Client: The target is a TfoX/Sxy family protein from Rhodobacterales.

Target sequence: MPKSDPDDLQSLRNIGPAMAQSLRKAGIKTASDLRELGADQAYIALLRSGVSPHFIMYYVLHMALQGRAWNDCKGAEKVQLRASFDQICNDHYDPDRSEFERQMDILGLRAK

Starting minibinder: SSLEQLAESFIDEAKGMIARFRALRKANKEQGPSSKATVALYKKVFGLFQKQFNKLKREARKEGNFKLLRRLIKAFLKLRKEYELFIASAQ

Here is the predicted structure of the unmutated complex.
């Protein structure tokens, strides 16, 4: 995918093809969409779309929106992000939706 | 909204499943009934659609999004009809 479009999701640091695809499936189509929504709300959308909890994915979103390398997050900041992640997952992860989407993938019916 | 995105995905997946039930029913008529294992699989899959529909319907009602609610109901009722026709054709 060409990276000349500044509004393409992959124009953001740390956002690769797999992450961009997950974001699009959750309804976040562009870098502008992601910036407007913010990392926490974007991660909530991912969870509600059936993505299973992954702490690294969560803090990568935070780093991407700050223009920071994904491995720059350490110490007290990482501890704080972990606490936020745990709370978000407790409030918003939907394992029934996750199983439904898994079955849709197996059957070749997953919405694009 | 998040609910609208989830509902759109559900509707698209339901349309694909409708086509699948239609193809299975046609195959049952032309090539003989589906195996018991195949029928059991699609009964389970329909159950998953029902569960997601119930959740989305409840959320759409809570938000007062009656246009979305009508779209969800229309899609699910069509899916249920095609499911029932498939089940009958496997008998």
């Amino acid at each position: 995918m060409p990276k000349s479009d500044p509004d393409d999701l992959q124009s953001l640091r740390n956002i690769g093809p797999a992450m961009a695809q997950s974001l699009r499936k959750a309804g976040i189509k562009t870098a502008s969409d992601l910036r407007e929504l913010g990392a926490d709300q974007a991660y909530i959308a991912l969870l509600r779309s059936g993505v299973s909890p992954h702490f690294i994915m969560y803090y990568v979103l935070h780093m991407a929106l700050q223009g920071r390398a994904w491995n720059d997050c350490k110490g007290a900041e990482k501890v704080q992000l972990r606490a936020s992640f745990d709370q978000i997952c407790n409030d918003h992860y939907d394992p029934d939706r996750s199983e439904f989407e898994r079955q849709m993938d197996i059957l070749g019916l997953r919405a694009k | 909204s998040s609910l609208e995105q989830l509902a759109e995905s559900f509707i698209d997946e339901a349309k694909g499943m409708i086509a699948r039930f239609r193809a299975l029913r046609k195959a049952n008529k032309e090539q003989g009934p589906s195996s018991k294992a195949t029928v059991a699989l699609y009964k389970k899959v329909f159950g998953l659609f029902q569960k997601q529909f119930n959740k989305l319907k409840r959320e759409a009602r809570k938000e007062g999004n009656f246009k979305l609610l009508r779209r969800l109901i229309k899609a699910f009722l069509k899916l249920r009809k095609e499911y029932e026709l498939f089940i009958a054709s496997a008998q």

Consultant: Every structure and binding outcome here is a computer prediction, not a measurement.

Client: Suppose the first step swaps p.Gln5Arg, p.Leu6Met and p.Phe10His into the binder. Is that an upgrade?

Consultant: No, a large predicted downgrade, so the starting design remains the incumbent, the one to beat. In its first helix, Gln5 rests against target Gly27, Leu6 against target Arg48, Ser49 and Arg97, and Phe10 grazes target Arg97 and Phe100. The variant has no reliable placement on the target, and no single swap can be blamed.

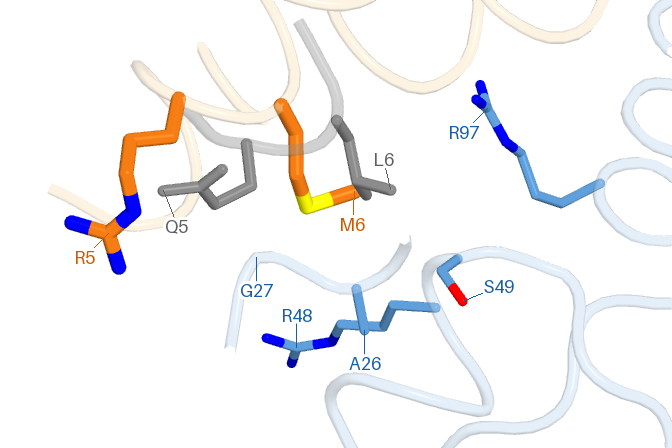
Binder swaps p.Leu6Met and p.Gln5Arg near target Gly27, Arg48 and Arg97, with old side chains gray, new ones orange and target residues blue. The close-ups each come from a single predicted structure, whose polar contacts are dashed; a bond that most other predictions lack is treated as absent in the text.

Client: Rate p.Gln5Leu, p.Leu6Ile and p.Phe49Tyr together: helps, hurts, or neutral?

Consultant: Hurts badly, by prediction. Phe49, in the binder's second helix, lies against target Phe100 and Met104. A hydroxyl may suit that greasy patch poorly, but binder Gln5 and Leu6 change too, and the variant's binding position is too uncertain to tell.

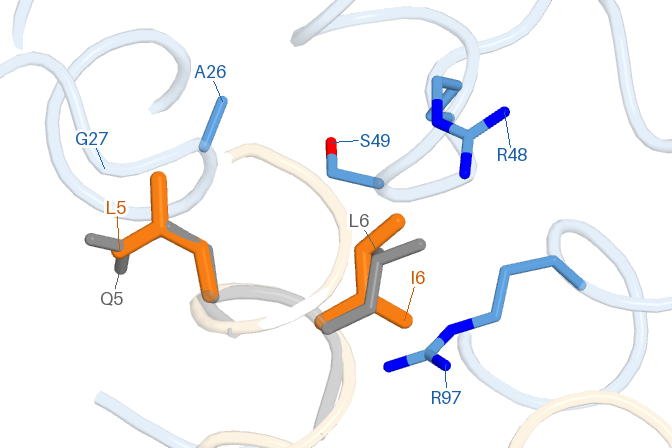
Swaps p.Leu6Ile and p.Gln5Leu, overlaid on the earlier pose near target Gly27, Arg48 and Arg97.

Client: What is the expected affinity change for p.Lys44Tyr?

Consultant: A large decrease. Lys44, in the binder's second helix, has no lasting contact with the target, yet the tyrosine variant finds no convincing fit. The contacts don't explain this.

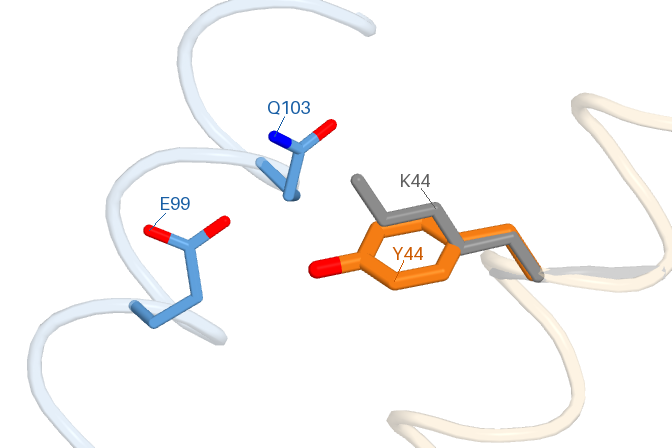
Swap p.Lys44Tyr, overlaid on the earlier pose near target Glu99 and Gln103.

Client: If p.Ser2Tyr and p.Phe49Val are the only differences from the incumbent, does binding remain the same?

Consultant: No, it is predicted to decrease. Binder Tyr2 leans on target Arg48, which serine only brushes. But binder Val49 loses target Met104 and scarcely reaches Phe100. Valine probably leaves that hydrophobic patch underfilled, outweighing new contacts elsewhere, though the two swaps aren't separated.

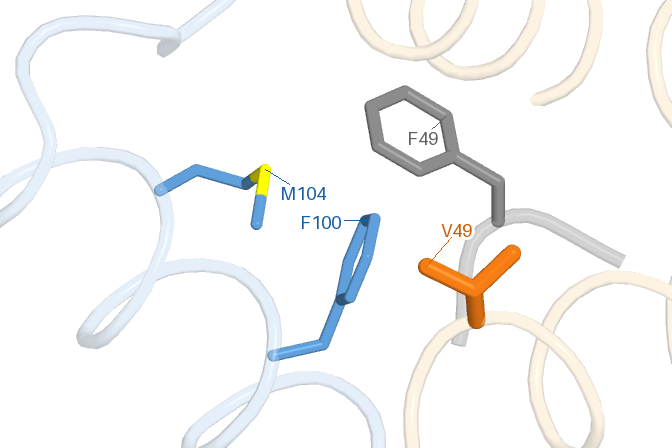
Swap p.Phe49Val beside target Phe100 and Met104.

Client: I'm deciding whether to order the variant with p.Ser2Val, p.Gln5Thr and p.Lys44Phe. Does it bind better or worse than the incumbent?

Consultant: Far worse; predicted binding drops, with no dependable pose. Of these binder residues, only Gln5 has a firm contact to lose, with target Gly27. An aromatic again replaces binder Lys44, but the cause stays unclear.

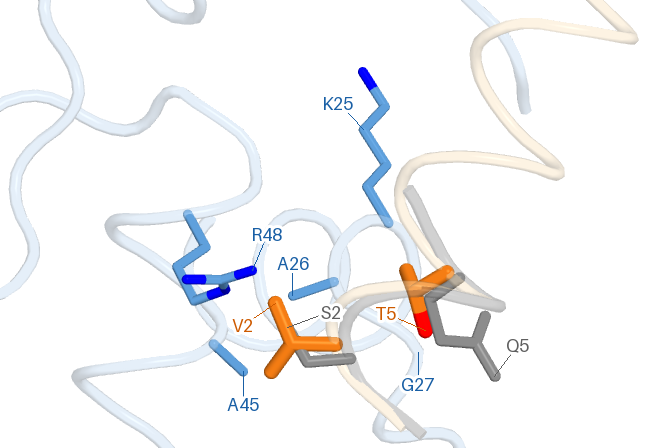
Swaps p.Gln5Thr and p.Ser2Val, overlaid on the earlier pose near target Ala26, Gly27 and Arg48.

Client: Tag p.Gln52Glu as better, worse or tie.

Consultant: Worse, by a wide predicted margin. Gln52, in the binder's second helix, hydrogen-bonds to target Arg97 and lies against both it and Phe100. Glutamate might seem a natural partner for arginine, yet no credible complex emerges. Perhaps a charge is costly to bury beside the aromatic ring.

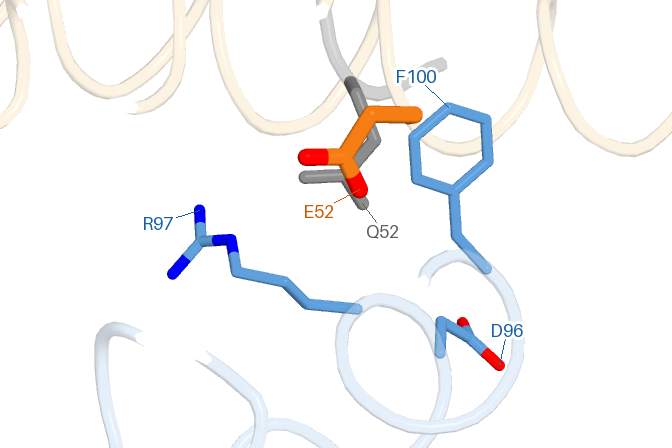
Swap p.Gln52Glu among target Asp96, Arg97 and Phe100.

Client: Suppose someone swaps in p.Lys55Asn. Is that an upgrade?

Consultant: No, a steep downgrade in modelled binding. Binder Lys55 forms a salt bridge with Asp94 in a target loop. Asparagine is shorter and uncharged, so losing that attraction plausibly explains why the variant can't be placed with confidence.

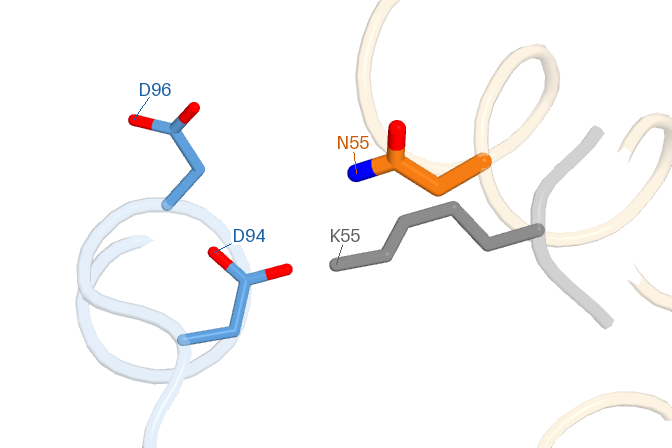
Swap p.Lys55Asn near target Asp94 and Asp96.

Client: Rate p.Glu13Tyr with p.Arg20Gln: helps, hurts, or neutral?

Consultant: Helps, the prediction says, and both swaps enter the incumbent. Glu13, in the binder's first helix, holds a negative charge close to target Glu101. Tyr13 hydrogen-bonds to that glutamate instead, keeps the packing against target Phe100, Met104, Arg110 and Ala111, and adds Leu109. Binder Gln20 preserves arginine's hydrogen bond to the backbone of target Leu107, while binder Asp12 gains contacts with target Ala111 and Lys112. Trading repulsion for aromatic packing is the likely benefit, although neither swap is tested alone.

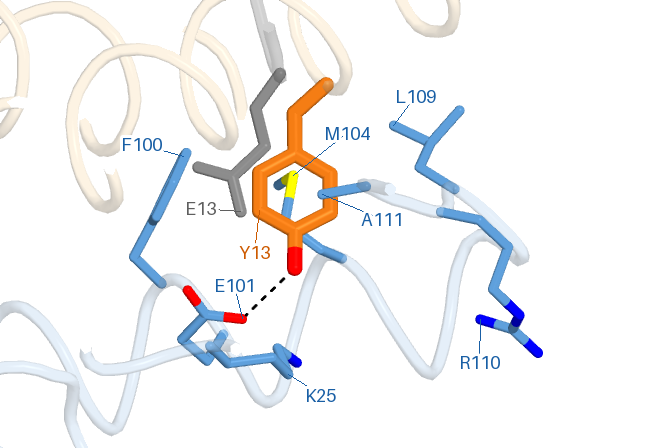
Swap p.Glu13Tyr among target Phe100, Glu101, Met104 and Leu109.

Client: What affinity change is expected from p.Val45Glu with p.Glu59Asp?

Consultant: A large decrease, with no trustworthy pose. In the binder's second helix, Val45 touches target Leu107 and Glu59 forms a salt bridge with target Arg48. Putting a charge against leucine could hurt, as could shortening the acid that reaches the arginine.

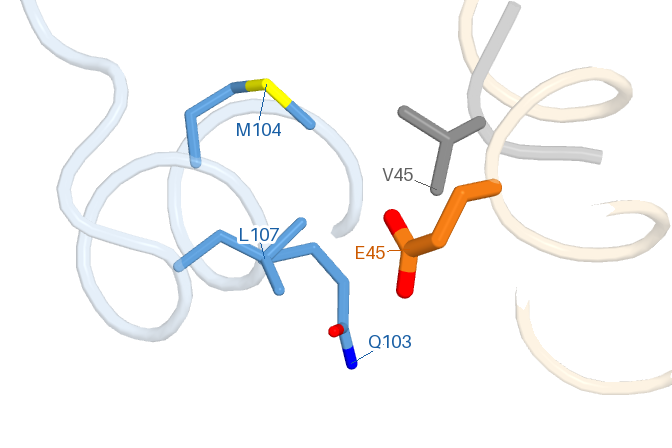
Swap p.Val45Glu near target Gln103, Met104 and Leu107.

Client: If p.Ser9Asn is the only difference from the incumbent, does binding stay the same?

Consultant: No, predicted binding increases, making this the new incumbent. Ser9, in the binder's first helix, only skims target Arg97 and Ala111. The longer asparagine hydrogen-bonds to the backbone of target Lys25 and settles against Ala111. That reach apparently outweighs the loss of a hydrogen bond between the backbone of binder Leu6 and target Arg97.

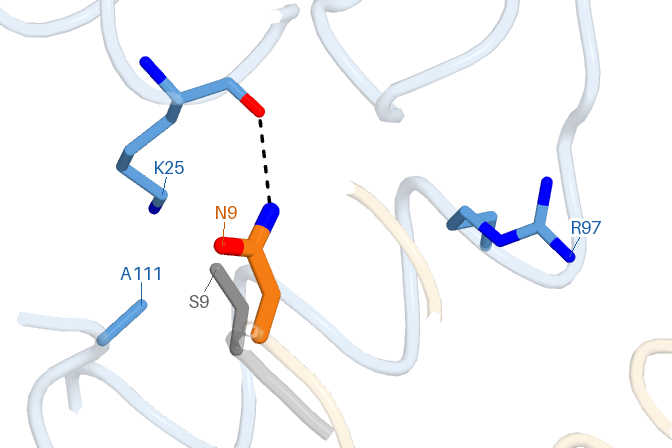
Swap p.Ser9Asn near target Lys25, Arg97 and Ala111.

Client: I'm considering ordering p.Leu3Asn. Does it bind better or worse?

Consultant: Neither; it is predicted to be about the same, so the incumbent stays. Binder Leu3 hardly meets target Arg48, and asparagine makes no steady contact. Neighboring contacts shift, but this side chain seems to contribute little.

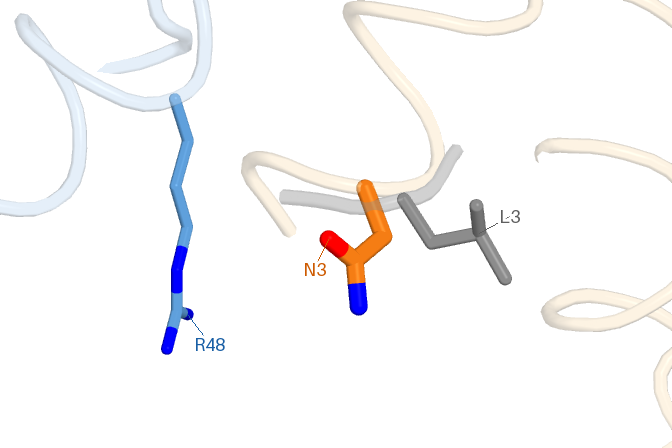
Swap p.Leu3Asn near target Arg48.

Client: Which tag fits p.Gln5Leu: better, worse or tie?

Consultant: Worse, as computed. In the incumbent, Gln5 sits against target Lys25 and Gly27 and hydrogen-bonds to Lys29. Leucine's side chain cannot make that bond and touches only target Ala26. Binder Asn9 also loses its bond to target Lys25, and binder Leu6 leaves target Arg48 and Ser49, though it regains its bond to Arg97. This part of the target appears to prefer a polar amide.

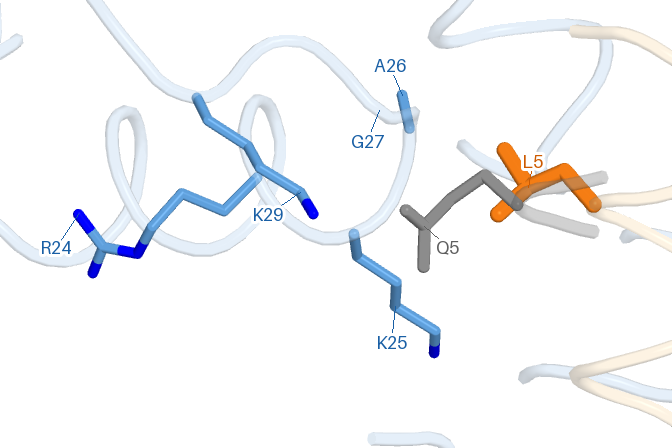
Swap p.Gln5Leu beside target Lys25, Ala26, Gly27 and Lys29.

Client: Suppose a step combines p.Ser2Ile, p.Asp12Ser and p.Leu56Phe. Is that an upgrade?

Consultant: Yes, a predicted upgrade, and all three carry forward. Binder Ile2 nestles against target Gly27 and Ala45, where serine offers only glancing contact with Ala26 and Arg48. Binder Phe56 lies against target Arg97, which leucine hardly reaches, and aromatic rings often pair well with arginine. Binder Ser12 keeps aspartate's contacts with target Ala111 and Lys112. Fuller packing from both helices may explain the gain, but the credit belongs to the set.

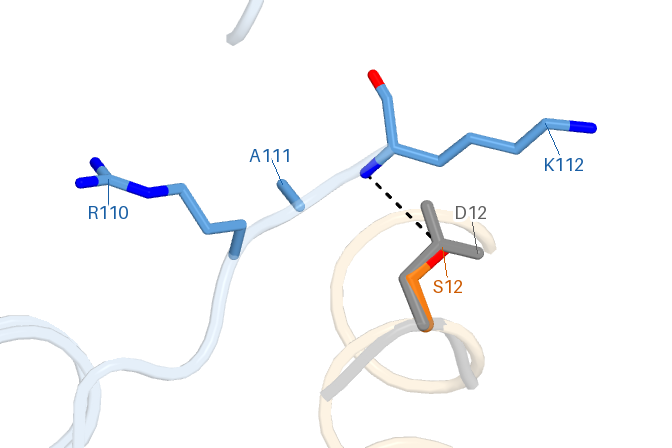
Swap p.Asp12Ser beside target Arg110, Ala111 and Lys112.

Client: Rate p.Leu3Ile, p.Phe49Arg and p.Glu59Asp together: helps, hurts, or neutral?

Consultant: Hurts severely in the prediction, leaving no clear binding position. Arginine brings a charge to where binder Phe49 meets target Phe100 and Met104, and the shorter binder Asp59 may miss target Arg48. Either seems a likelier cause than changing the peripheral binder Leu3.

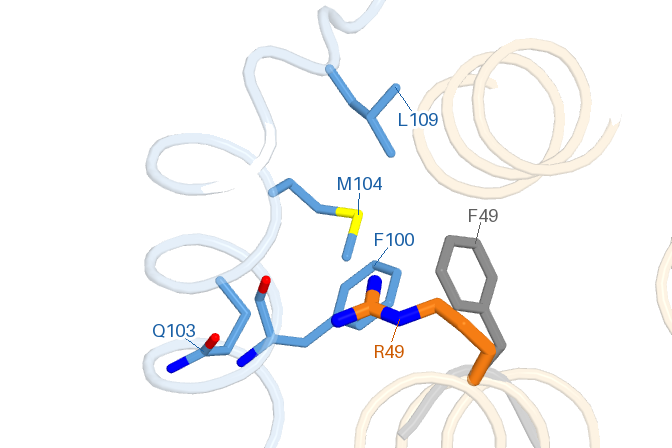
Swap p.Phe49Arg, overlaid on the earlier pose near target Phe100, Met104 and Leu109.

Client: What is the expected affinity change for p.Phe49Ser alone?

Consultant: A large decrease, and the variant has no reliable fit. This step isolates binder position 49. A small, polar serine presumably cannot replace the ring's hydrophobic contact with target Phe100 and Met104, which agrees with the losses in variants carrying tyrosine, valine or arginine there.

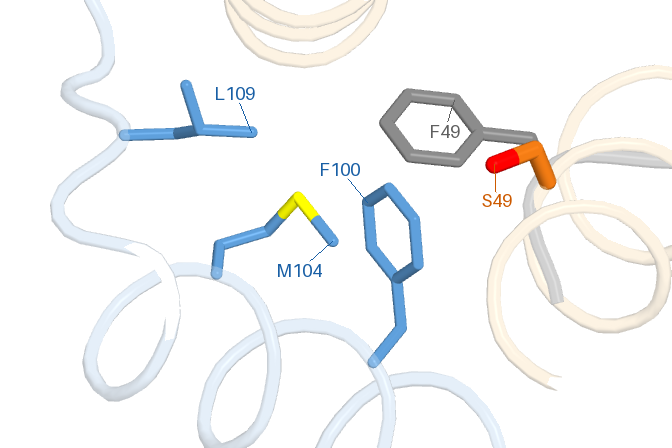
Swap p.Phe49Ser, overlaid on the earlier pose near target Phe100, Met104 and Leu109.

Client: With p.Asn9Tyr and p.Gln20Val as the only differences, does binding remain the same?

Consultant: No, modelled binding falls sharply. Binder Asn9 and Gln20 hydrogen-bond to the target backbone at Lys25 and Leu107, respectively, and both bonds disappear. The tyrosine merely rests on target Lys25, the valine just brushes target Leu109, and binder Ile2 loses its packing. The missing amides probably matter, in unknown shares.

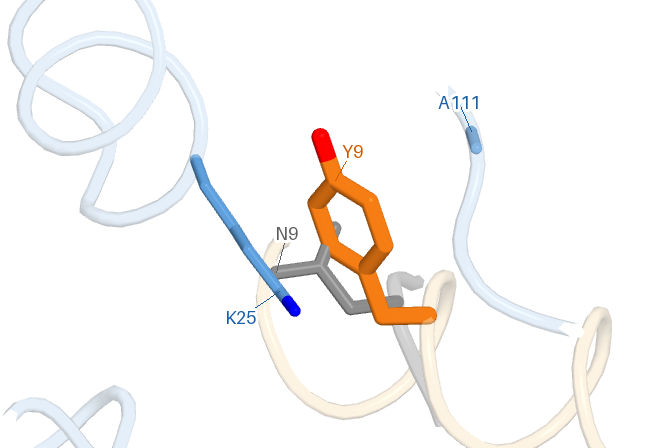
Swap p.Asn9Tyr near target Lys25 and Ala111.

Client: I'm weighing an order for p.Phe10Ile with p.Gln52Trp. Better or worse than the incumbent?

Consultant: Worse; expected binding drops. Binder position 10 touches target Phe100 either way. Binder Trp52 spreads across target Asp94, Asp96, Arg97 and Phe100 but gives up glutamine's hydrogen bond to Arg97. Broader contact may not repay that loss, though the other swap could contribute.

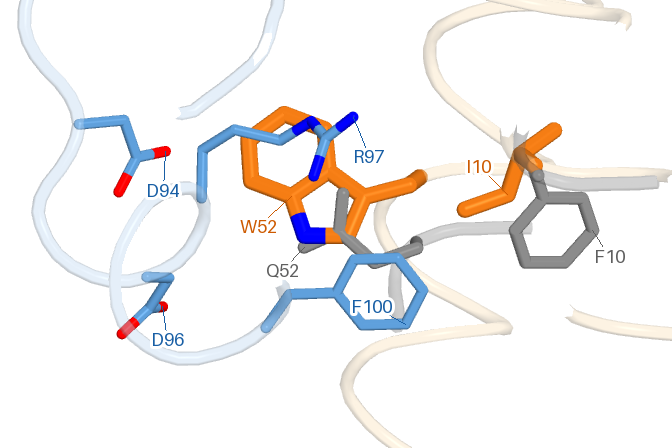
Swaps p.Gln52Trp and p.Phe10Ile near target Asp94, Asp96, Arg97 and Phe100.

Client: Tag p.Leu3Tyr with p.Leu48Val: better, worse or tie?

Consultant: Much worse, by prediction. Binder Tyr3 finds no stable partner, while binder Val48 keeps leucine's contact with target Gln103 and adds Phe100. Binder Ile2 and Leu6 lose touch with target Gly27 and Ala26, respectively, but these changes don't readily explain so large a drop.

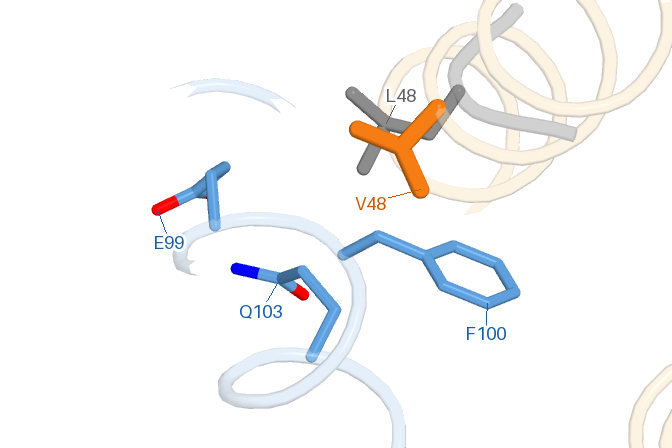
Swap p.Leu48Val near target Glu99, Phe100 and Gln103.

Client: Which design is best overall?

Consultant: The one carrying p.Ser2Ile, p.Ser9Asn, p.Asp12Ser, p.Glu13Tyr, p.Arg20Gln and p.Leu56Phe. It is predicted to bind far better than the start, with a confidently modelled interface.

Final sequence: SILEQLAENFISYAKGMIAQFRALRKANKEQGPSSKATVALYKKVFGLFQKQFNKFKREARKEGNFKLLRRLIKAFLKLRKEYELFIASAQ

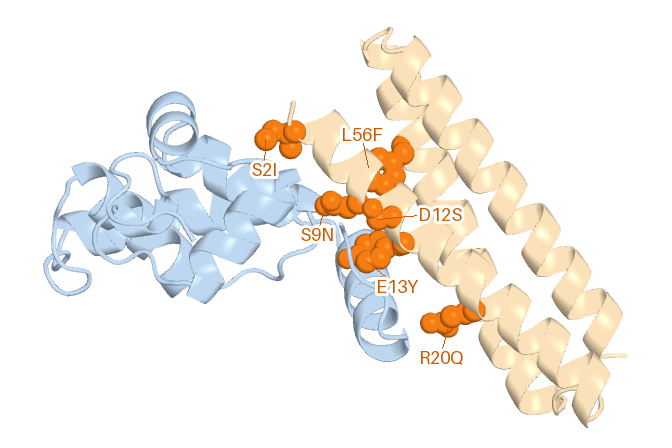
The whole final complex, with the target pale blue, the binder pale orange and side chains that differ from the start as orange spheres.

Client: So what does this target want from a binder?

Consultant: The predictions favor an aromatic center, with binder Phe49 and Tyr13 covering target Phe100 and Met104, and the tyrosine also bonding to target Glu101. Hydrophobic packing extends outward through binder Val45 on target Leu107, binder Phe56 on target Arg97, and binder Ile2 and Leu6 around target Gly27 and Arg48, although that evidence comes from combined swaps.

Around this center, they favor neutral amides that make hydrogen bonds: binder Gln5, Asn9, Gln20 and Gln52, paired respectively with target Lys29, the Lys25 backbone, the Leu107 backbone and Arg97. Complementary charges complete the interface, with binder Lys51 and Lys55 facing target Asp96 and Asp94, and binder Glu59 facing target Arg48.

On the binder, the predictions argue against small or polar residues at 49, acids at 52 and probably at 13 and 45, greasy replacements for the bonding amides, and removing the charge at 55. They also disfavor an aromatic in place of Lys44, so a residue without a steady target contact is not necessarily free to change.